# Antibody substitutions against a Faecalibacterium acyl carrier protein

The target was acyl carrier protein from Faecalibacterium.

Target sequence: MERAEIISQITAILEDVAEVSPEDVTESSVLMDDLDLSSMEILTIVADLEETFGLRIPEKELRNFVTMGDLVDYLAANVG

Starting antibody Fv, with the heavy and light chains each numbered sequentially: VH: EVTLKESGPALVKPTQTLTLTCTFSGFSLNNKVMGVGWIRQPPGKALEWLANIHYNDDKYYNPSLKNRLTISKDTSKNQVVLTMTNMDPVDTATYYCARIEWNLLNVWGQGTMVTVSS VL: DIQMTQSPSSLSASVGDRVTITCLASEDIEKLLAWYQQKPGKAPKLLIYAAEYLKSGVPSRFSGSGSGTDYTLTISSLQPEDFATYYCQQYYDYPWTFGGGTKVEIK

Structure prediction before any mutation:
Amino acid sequence: MERAEIISQITAILEDVAEVSPEDVTESSVLMDDLDLSSMEILTIVADLEETFGLRIPEKELRNFVTMGDLVDYLAANVG
Amino acid sequence: EVTLKESGPALVKPTQTLTLTCTFSGFSLNNKVMGVGWIRQPPGKALEWLANIHYNDDKYYNPSLKNRLTISKDTSKNQVVLTMTNMDPVDTATYYCARIEWNLLNVWGQGTMVTVSS
Amino acid sequence: DIQMTQSPSSLSASVGDRVTITCLASEDIEKLLAWYQQKPGKAPKLLIYAAEYLKSGVPSRFSGSGSGTDYTLTISSLQPEDFATYYCQQYYDYPWTFGGGTKVEIK
């Protein structure tokens, strides 16, 4: 799957779950402190990503998800 | 707003057991990735990690204090309890509890000073 | 256990100076390192996590960098309110361990 499609899917989920404006999101955006996501919102986003991409994200990987780019990198490496 | 407050005795005699309670608000230990940690600081010295308890009841202890520490939670009361046996004057310190979120100690209580002396 | 060696143990600097504090881990901690500020009589405050990301509300004059075993905290232009003790902490593996601290004194 192309990186641009992954970014589009994550951005749509961010807007849907947490009302994050797509214009505020870059790969360097810090999920908690730039995008103001709560831990519960991040967990909801991860669950939606699992469903959207048909994969399971191990709990141990959650600590590595600091930025938008971290999510994109993980999905790019694990989807297809 | 997330807050944590430590409570327990200010003075303990050598060999006694210390029981500290962390009472918190603004988050729940039912929430995934959440936990509470205990850290101490002897006067004028560095921070020392003691123990963690997580939402799923996983517990981790500093091995240098092995068999002296017990940590437990009461999620319905928003409380975590640390018990430390066989207290010694070297255990004199300020004791903190802190929220763990994503393995980060990101909100700390004010601390409670515990003095161990005869 | 992962030892954290923090240097210097203390320093004195003037307002406006650039201050650098280092933290060496005894093994690779994969950037799972936090920095805390502690003022006298107060609890520590989280400044930086994952070696480089500022906690919301922390002034941008604070920055963190590093990888592997070598990490730094930089204050680009020291302010009077930055008088404090700074601690690094690894959360890569249990037991979680702190550095010995760096006391920053304002001249």

Every structure and outcome here was predicted by computation, and none was measured.

## Light-chain tyrosines near target Val30 and Asp33

The predicted result of light Tyr53 to Trp was a loss of binding. The tyrosine, in CDR-L2, had rested against target Val30, Val66 and Thr67, whereas the mutant could not be placed reliably. The larger ring may have fitted that patch poorly. The starting antibody remained the working design, the one on which new mutants were built.

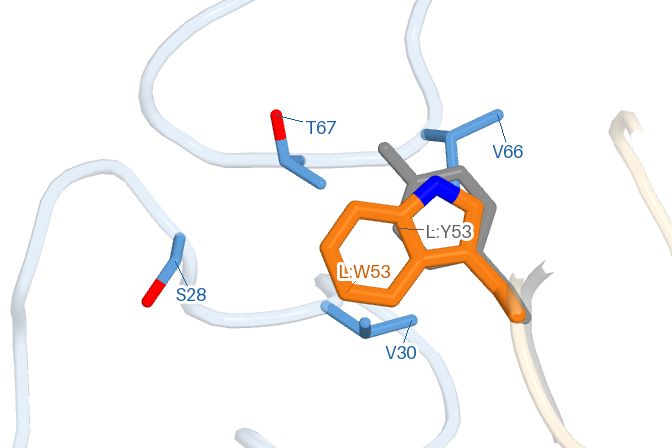
Light Tyr53 to Trp, with the old side chain gray, the new one orange, and target Ser28, Val30, Val66 and Thr67 blue. Here and below, any dashes link polar atoms that lie close in one sampled model; the text counts only contacts that most of the models share.

Light Tyr49 to Asn made predicted binding much weaker. This framework tyrosine had lain against target Asp33 and hydrogen-bonded to it, and the mutant gave no dependable pose. Asparagine can also donate a hydrogen bond, but it probably lacked the ring's reach and surface.

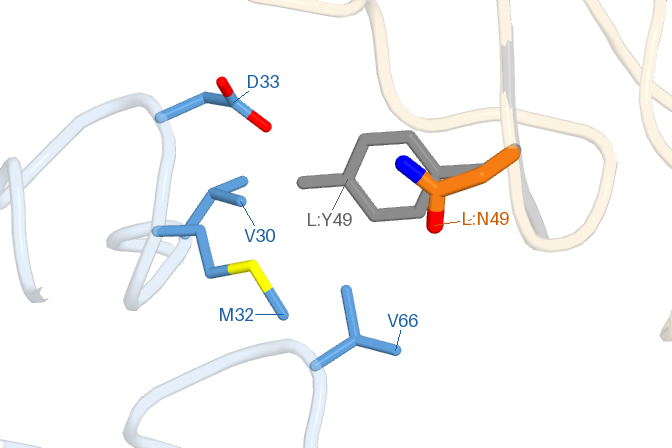
Light Tyr49 to Asn, overlaid on the earlier design's pose, with target Val30, Met32, Asp33 and Val66.

## Leucines in CDR-L1 and CDR-L2

Relative to the working design, light Leu32 to Phe gave a far better predicted binder and was carried forward. Both side chains packed against target Arg63, but a flat aromatic ring can offer arginine a broader surface and a cation–π attraction. Heavy Trp102 also adjusted, trading contact with target Met32 for Leu43 and gaining a hydrogen bond to the target's Leu62 backbone. Either effect could have contributed.

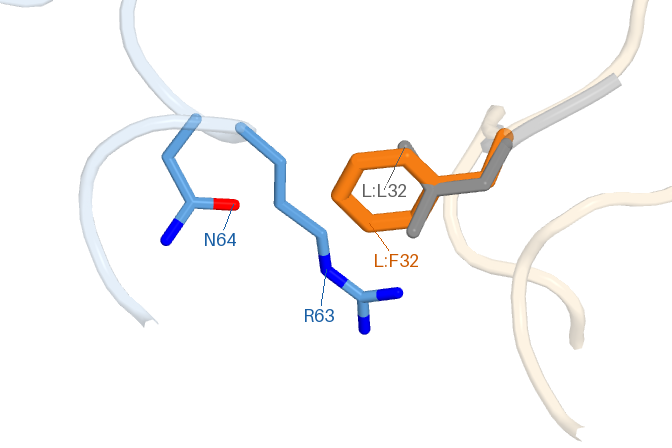
Light Leu32 to Phe, with target Arg63 and Asn64.

Light Leu54 to Phe, placed in the working design, shifted modelled binding unfavorably and was dropped. Either residue only grazed target Asp33. Elsewhere, packing was lost between heavy Asn31 and target Met40, heavy Val33 and target Leu43, and light Ser56 and target Asp33. Extra bulk at the margin may have altered how the whole antibody sat.

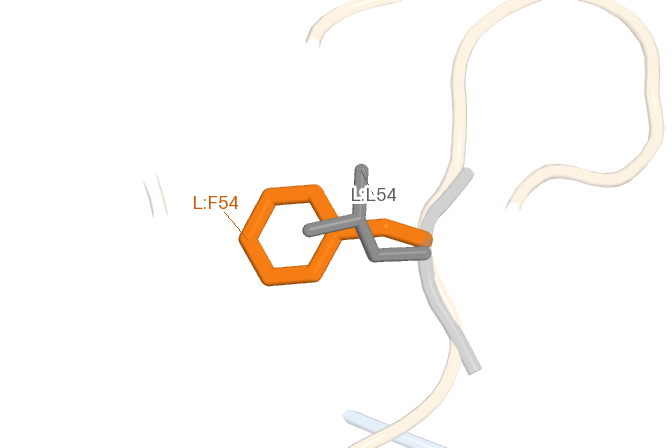
Light Leu54 to Phe, with no target residue near enough to draw.

## CDR-H3 and the light loops around target Arg63

With heavy Trp102 to Ile, the antibody was predicted to bind more strongly, and this mutant became the working design. The CDR-H3 tryptophan had touched target Ser39, Ile42, Leu43 and Leu62 and bonded to the Leu62 backbone. Isoleucine instead leaned on target Arg63. Heavy Asn31 gained contact with target Leu43, while heavy Tyr55 lost its hydrogen bond to target Glu59. A compact nonpolar group against the arginine's carbon chain may have been worth more than the tryptophan's wider reach.

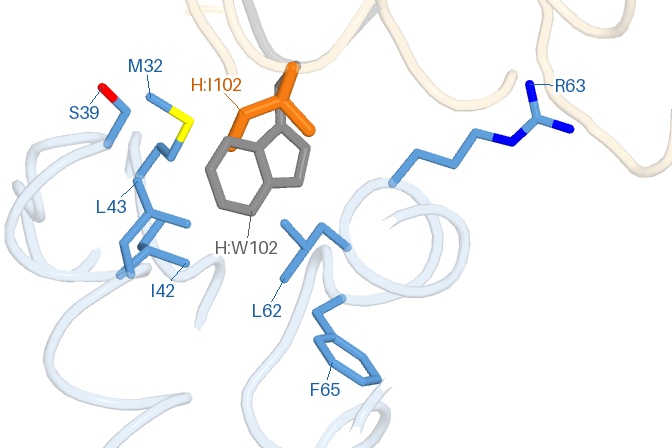
Heavy Trp102 to Ile, with target Met32, Ser39, Ile42, Leu43, Leu62, Arg63 and Phe65.

For the mutant carrying light Tyr91 to Gln, computed association was strongly disfavored. This CDR-L3 position kept its backbone hydrogen bond to target Arg63. Heavy Tyr55 regained its bond to target Glu59, heavy Ile102 reached target Leu62, and heavy Asn31 left target Leu43. These contacts did not explain the loss, though the ring may have supported neighboring loops.

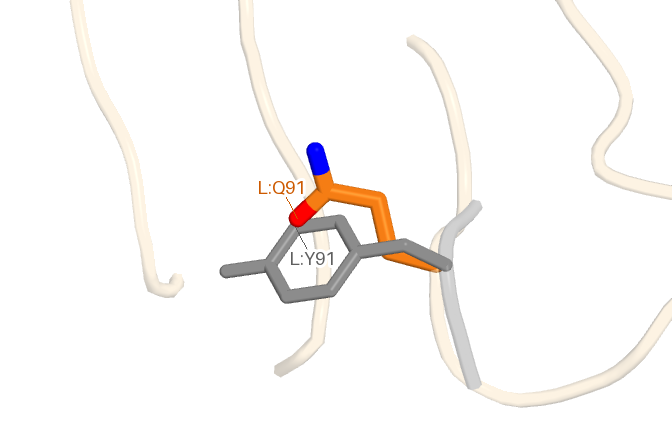
Light Tyr91 to Gln, with no target residue within drawing distance.

The prediction for heavy Ile102 to Tyr was a large loss of binding. Tyrosine gave up target Arg63 and settled against Met32, Ser39, Ile42 and Leu62, much as tryptophan had. Again the bond from heavy Tyr55 to target Glu59 returned, and heavy Asn31 lost target Leu43. Both aromatic residues missed the arginine and fared worse than isoleucine, suggesting that the location of packing mattered more than its extent.

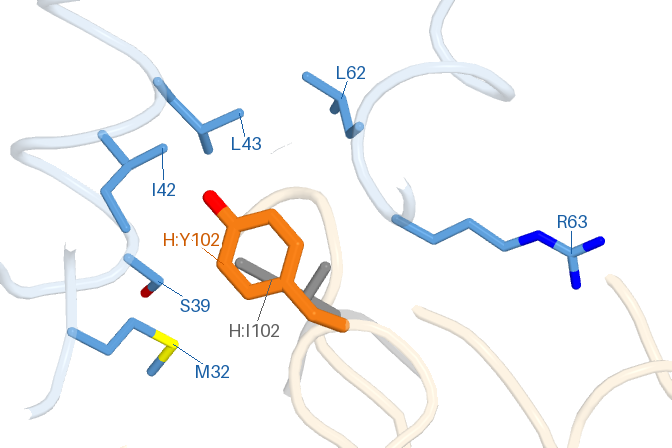
Heavy Ile102 to Tyr, with target Met32, Ser39, Ile42, Leu43, Leu62 and Arg63.

Light Phe32 to Ser made modelled binding far weaker. The small polar serine hardly reached target Arg63, where the ring had packed. Heavy Ile102 also slipped from that arginine to target Leu62, and light Ser56 stopped packing against target Asp33. The order at light position 32, with Phe ahead of both Leu and Ser, fitted the idea that the arginine favored a broad aromatic face.

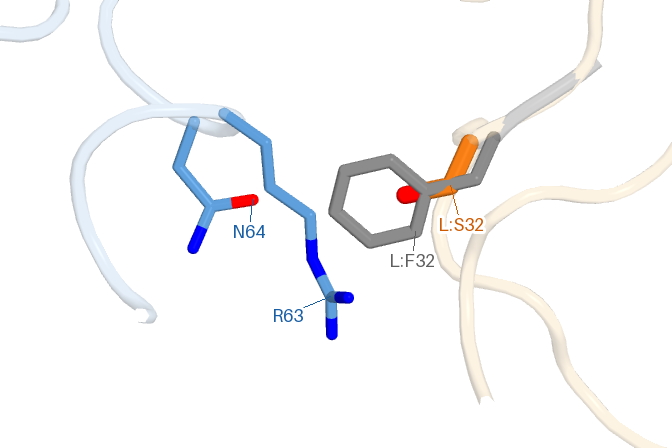
Light Phe32 to Ser, with target Arg63 and Asn64.

## Backbone and framework contacts of the light chain

Compared with the working design, light Ser56 to Val gave a poorer predicted binder. This CDR-L2 position kept both its packing and its backbone hydrogen bond with target Asp33, so the contacts left the decline unexplained. A branched, greasy side chain may be less comfortable than serine beside a carboxylate.

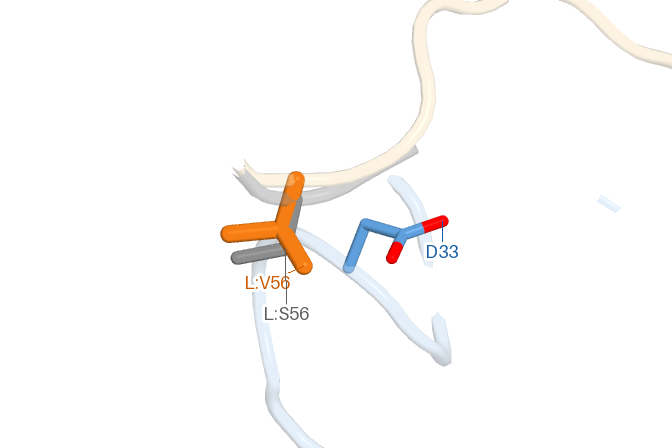
Light Ser56 to Val, with target Asp33.

Introducing light Tyr92 to Ala left predicted binding about where it was, and the working design kept its tyrosine. This CDR-L3 residue bonded to target Arg63 through its backbone, as did alanine. The ring appeared dispensable here, unlike that of neighboring light Tyr91, which made the same kind of contact.

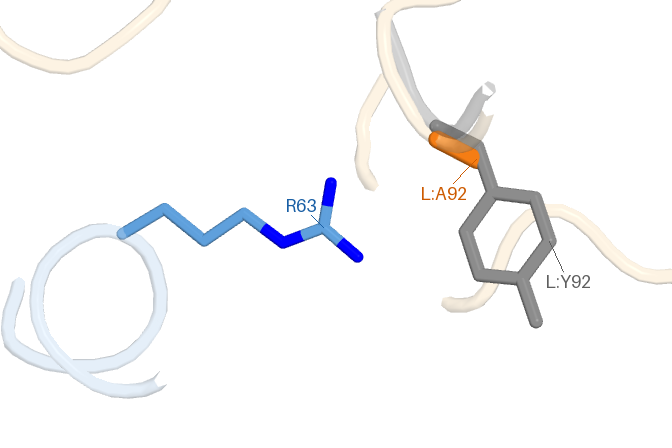
Light Tyr92 to Ala, with target Arg63.

The light Tyr49 to Lys mutant was expected to bind much more weakly than the working design. Tyrosine's packing and hydrogen bond with target Asp33 gave way to an uncertain pose. A positive charge near an aspartate looks attractive, but flexible lysine probably could not stand in for a rigid ring.

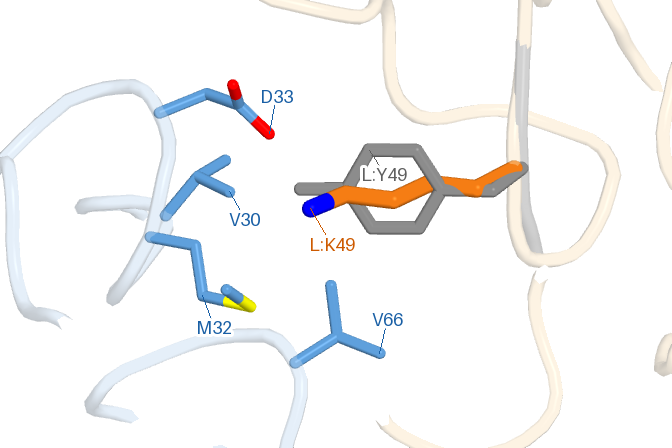
Light Tyr49 to Lys, overlaid on the earlier design's pose, with target Val30, Met32, Asp33 and Val66.

## Heavy-chain loops along the target helices

With heavy Asn31 to Asp, computed association was on par with the working design, which stayed unchanged. The CDR-H1 asparagine had touched target Met40 and Leu43, while aspartate made no lasting contact. Meanwhile heavy Val33 and Tyr55 packed against target Glu59, and the tyrosine hydrogen-bonded to it. Those gains may have offset the loss.

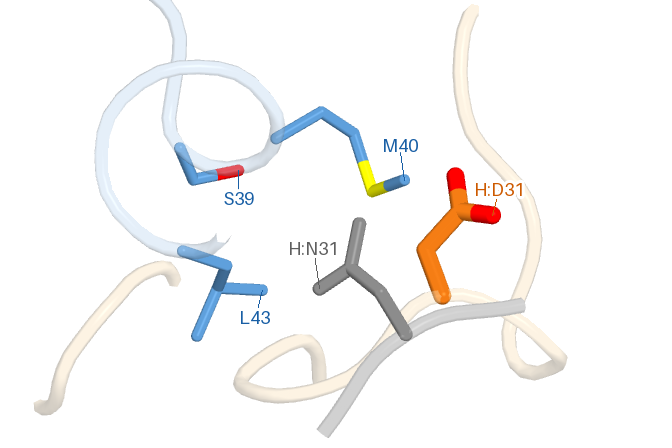
Heavy Asn31 to Asp, with target Ser39, Met40 and Leu43.

The modelled result of heavy Ile102 to Thr was a large drop in binding. Isoleucine had packed against target Arg63, but the mutant yielded no trustworthy arrangement. Threonine branches as isoleucine does, yet is shorter and polar. Taken with tryptophan and tyrosine, it suggested that this site preferred a medium-sized, fully nonpolar side chain.

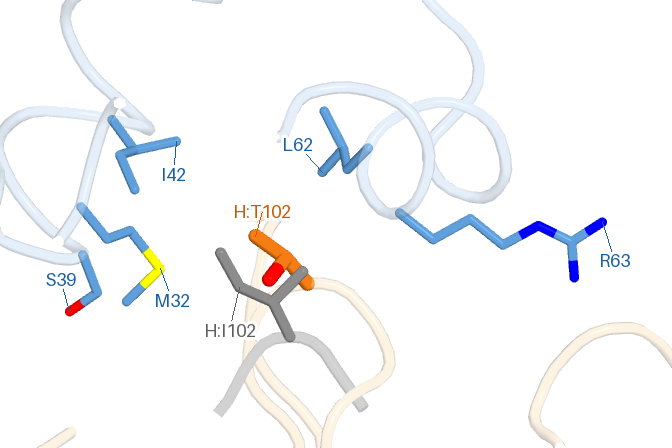
Heavy Ile102 to Thr, with target Met32, Ser39, Ile42, Leu62 and Arg63.

Heavy Asn103 to Asp made predicted binding stronger and joined the working design. The CDR-H3 asparagine had only brushed target Arg63, whereas aspartate, similar in shape but negatively charged, formed a salt bridge with it. Heavy Val33 and Tyr55 also engaged target Glu59, and heavy Asn31 lost target Leu43. Similar shifts had accompanied heavy Asn31 to Asp without benefit, so the salt bridge was the likelier cause.

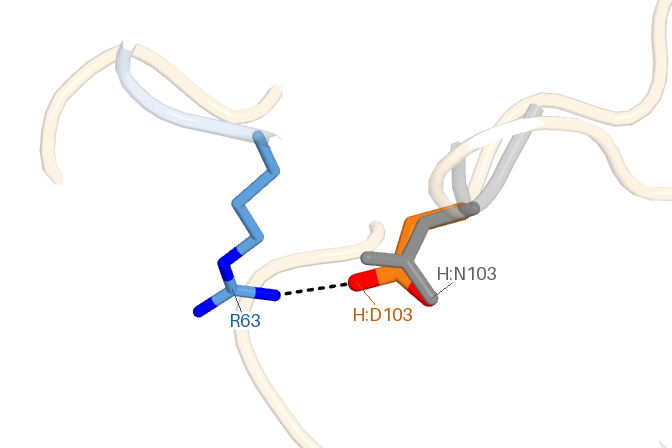
Heavy Asn103 to Asp, with target Arg63.

## The light chain opposite target Asp33 and Arg63

Relative to this working design, light Tyr49 to Arg produced a far poorer predicted binder. Tyrosine had hydrogen-bonded to target Asp33 and packed against both it and Val66. Arginine touched target Met32 and formed a salt bridge with Asp33, but light Lys55 lost its own bridge and packing there. Heavy Ile102 also lost target Ser39, while heavy Asp103 added packing against target Arg63. The new ion pair apparently just displaced an existing one, at the cost of the ring.

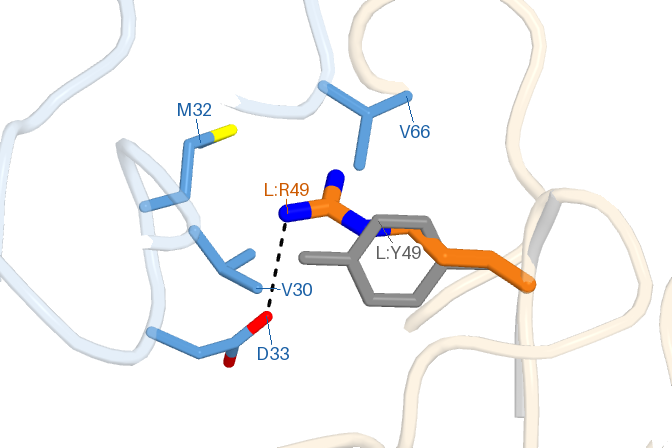
Light Tyr49 to Arg, with target Val30, Met32, Asp33 and Val66.

Light Tyr92 to Glu, placed in the working design, left computed binding essentially unchanged and was not kept. The backbone hydrogen bond to target Arg63 persisted, and heavy Glu101 lost contact with target Met32. Unlike heavy Asp103, the new glutamate formed no salt bridge, suggesting that a charge had to be well aimed to help.

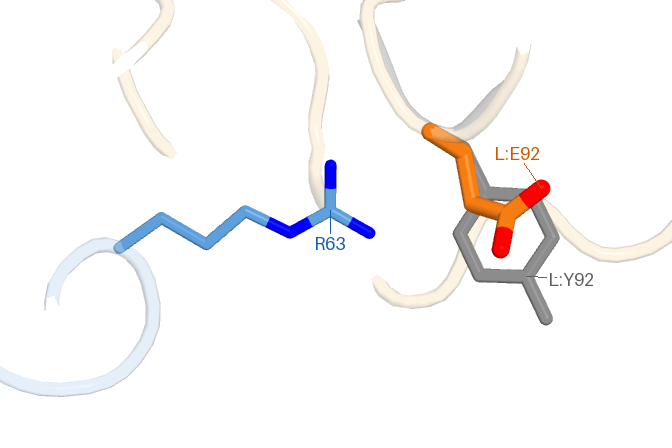
Light Tyr92 to Glu, with target Arg63.

With light Tyr49 to Ser, the antibody was predicted to bind far more weakly than the working design. Serine held none of the tyrosine's contacts with target Asp33 and Val66, and heavy Ile102 came away from target Ser39. A hydroxyl seemed of little use without the ring to carry it to the target.

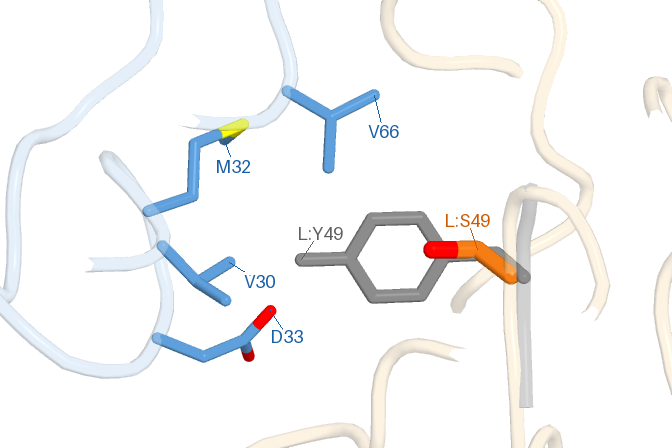
Light Tyr49 to Ser, with target Val30, Met32, Asp33 and Val66.

## The interface as a whole

The highest-ranked design combined light Leu32 to Phe, heavy Trp102 to Ile and heavy Asn103 to Asp. It was predicted to bind far better than the starting antibody, and its interface was modelled with confidence.

Final sequence: VH: EVTLKESGPALVKPTQTLTLTCTFSGFSLNNKVMGVGWIRQPPGKALEWLANIHYNDDKYYNPSLKNRLTISKDTSKNQVVLTMTNMDPVDTATYYCARIEIDLLNVWGQGTMVTVSS VL: DIQMTQSPSSLSASVGDRVTITCLASEDIEKFLAWYQQKPGKAPKLLIYAAEYLKSGVPSRFSGSGSGTDYTLTISSLQPEDFATYYCQQYYDYPWTFGGGTKVEIK

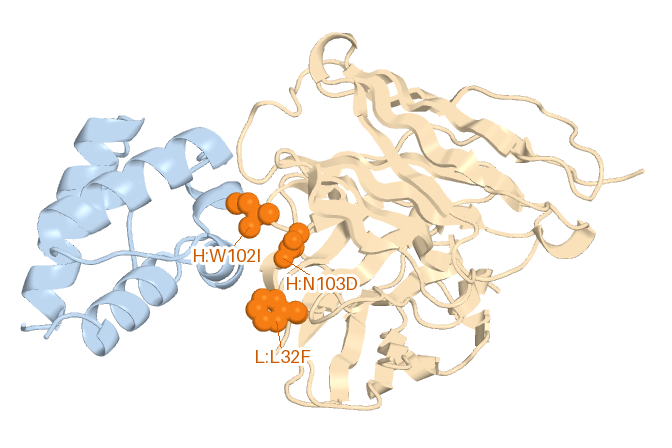
The final complex, with the target pale blue, the antibody pale orange, and side chains that differ from the start as orange spheres.

The predictions favored surrounding target Arg63 with an aromatic ring at light 32, a medium nonpolar side chain at heavy 102 and a carboxylate at heavy 103. The backbones of light 91 and 92 also bonded to this arginine. Light 91 strongly preferred tyrosine to glutamine, whereas light 92 tolerated alanine and glutamate.

Around target Asp33, they favored light Tyr49, which far outperformed every replacement tried, together with the light Lys55 salt bridge and a small polar residue at light 56. Light Tyr53 covered target Val30, Val66 and Thr67. On the heavy chain, Glu101 and Tyr55 hydrogen-bonded to target Ser39 and Glu59 respectively, though neither was varied, and position 31 accepted aspartate.

The predictions disfavored extra bulk at light 53 or 54, valine at light 56, serine at light 32, and aromatic or small polar residues at heavy 102. An added charge was favored only where it formed a new salt bridge without breaking an existing one.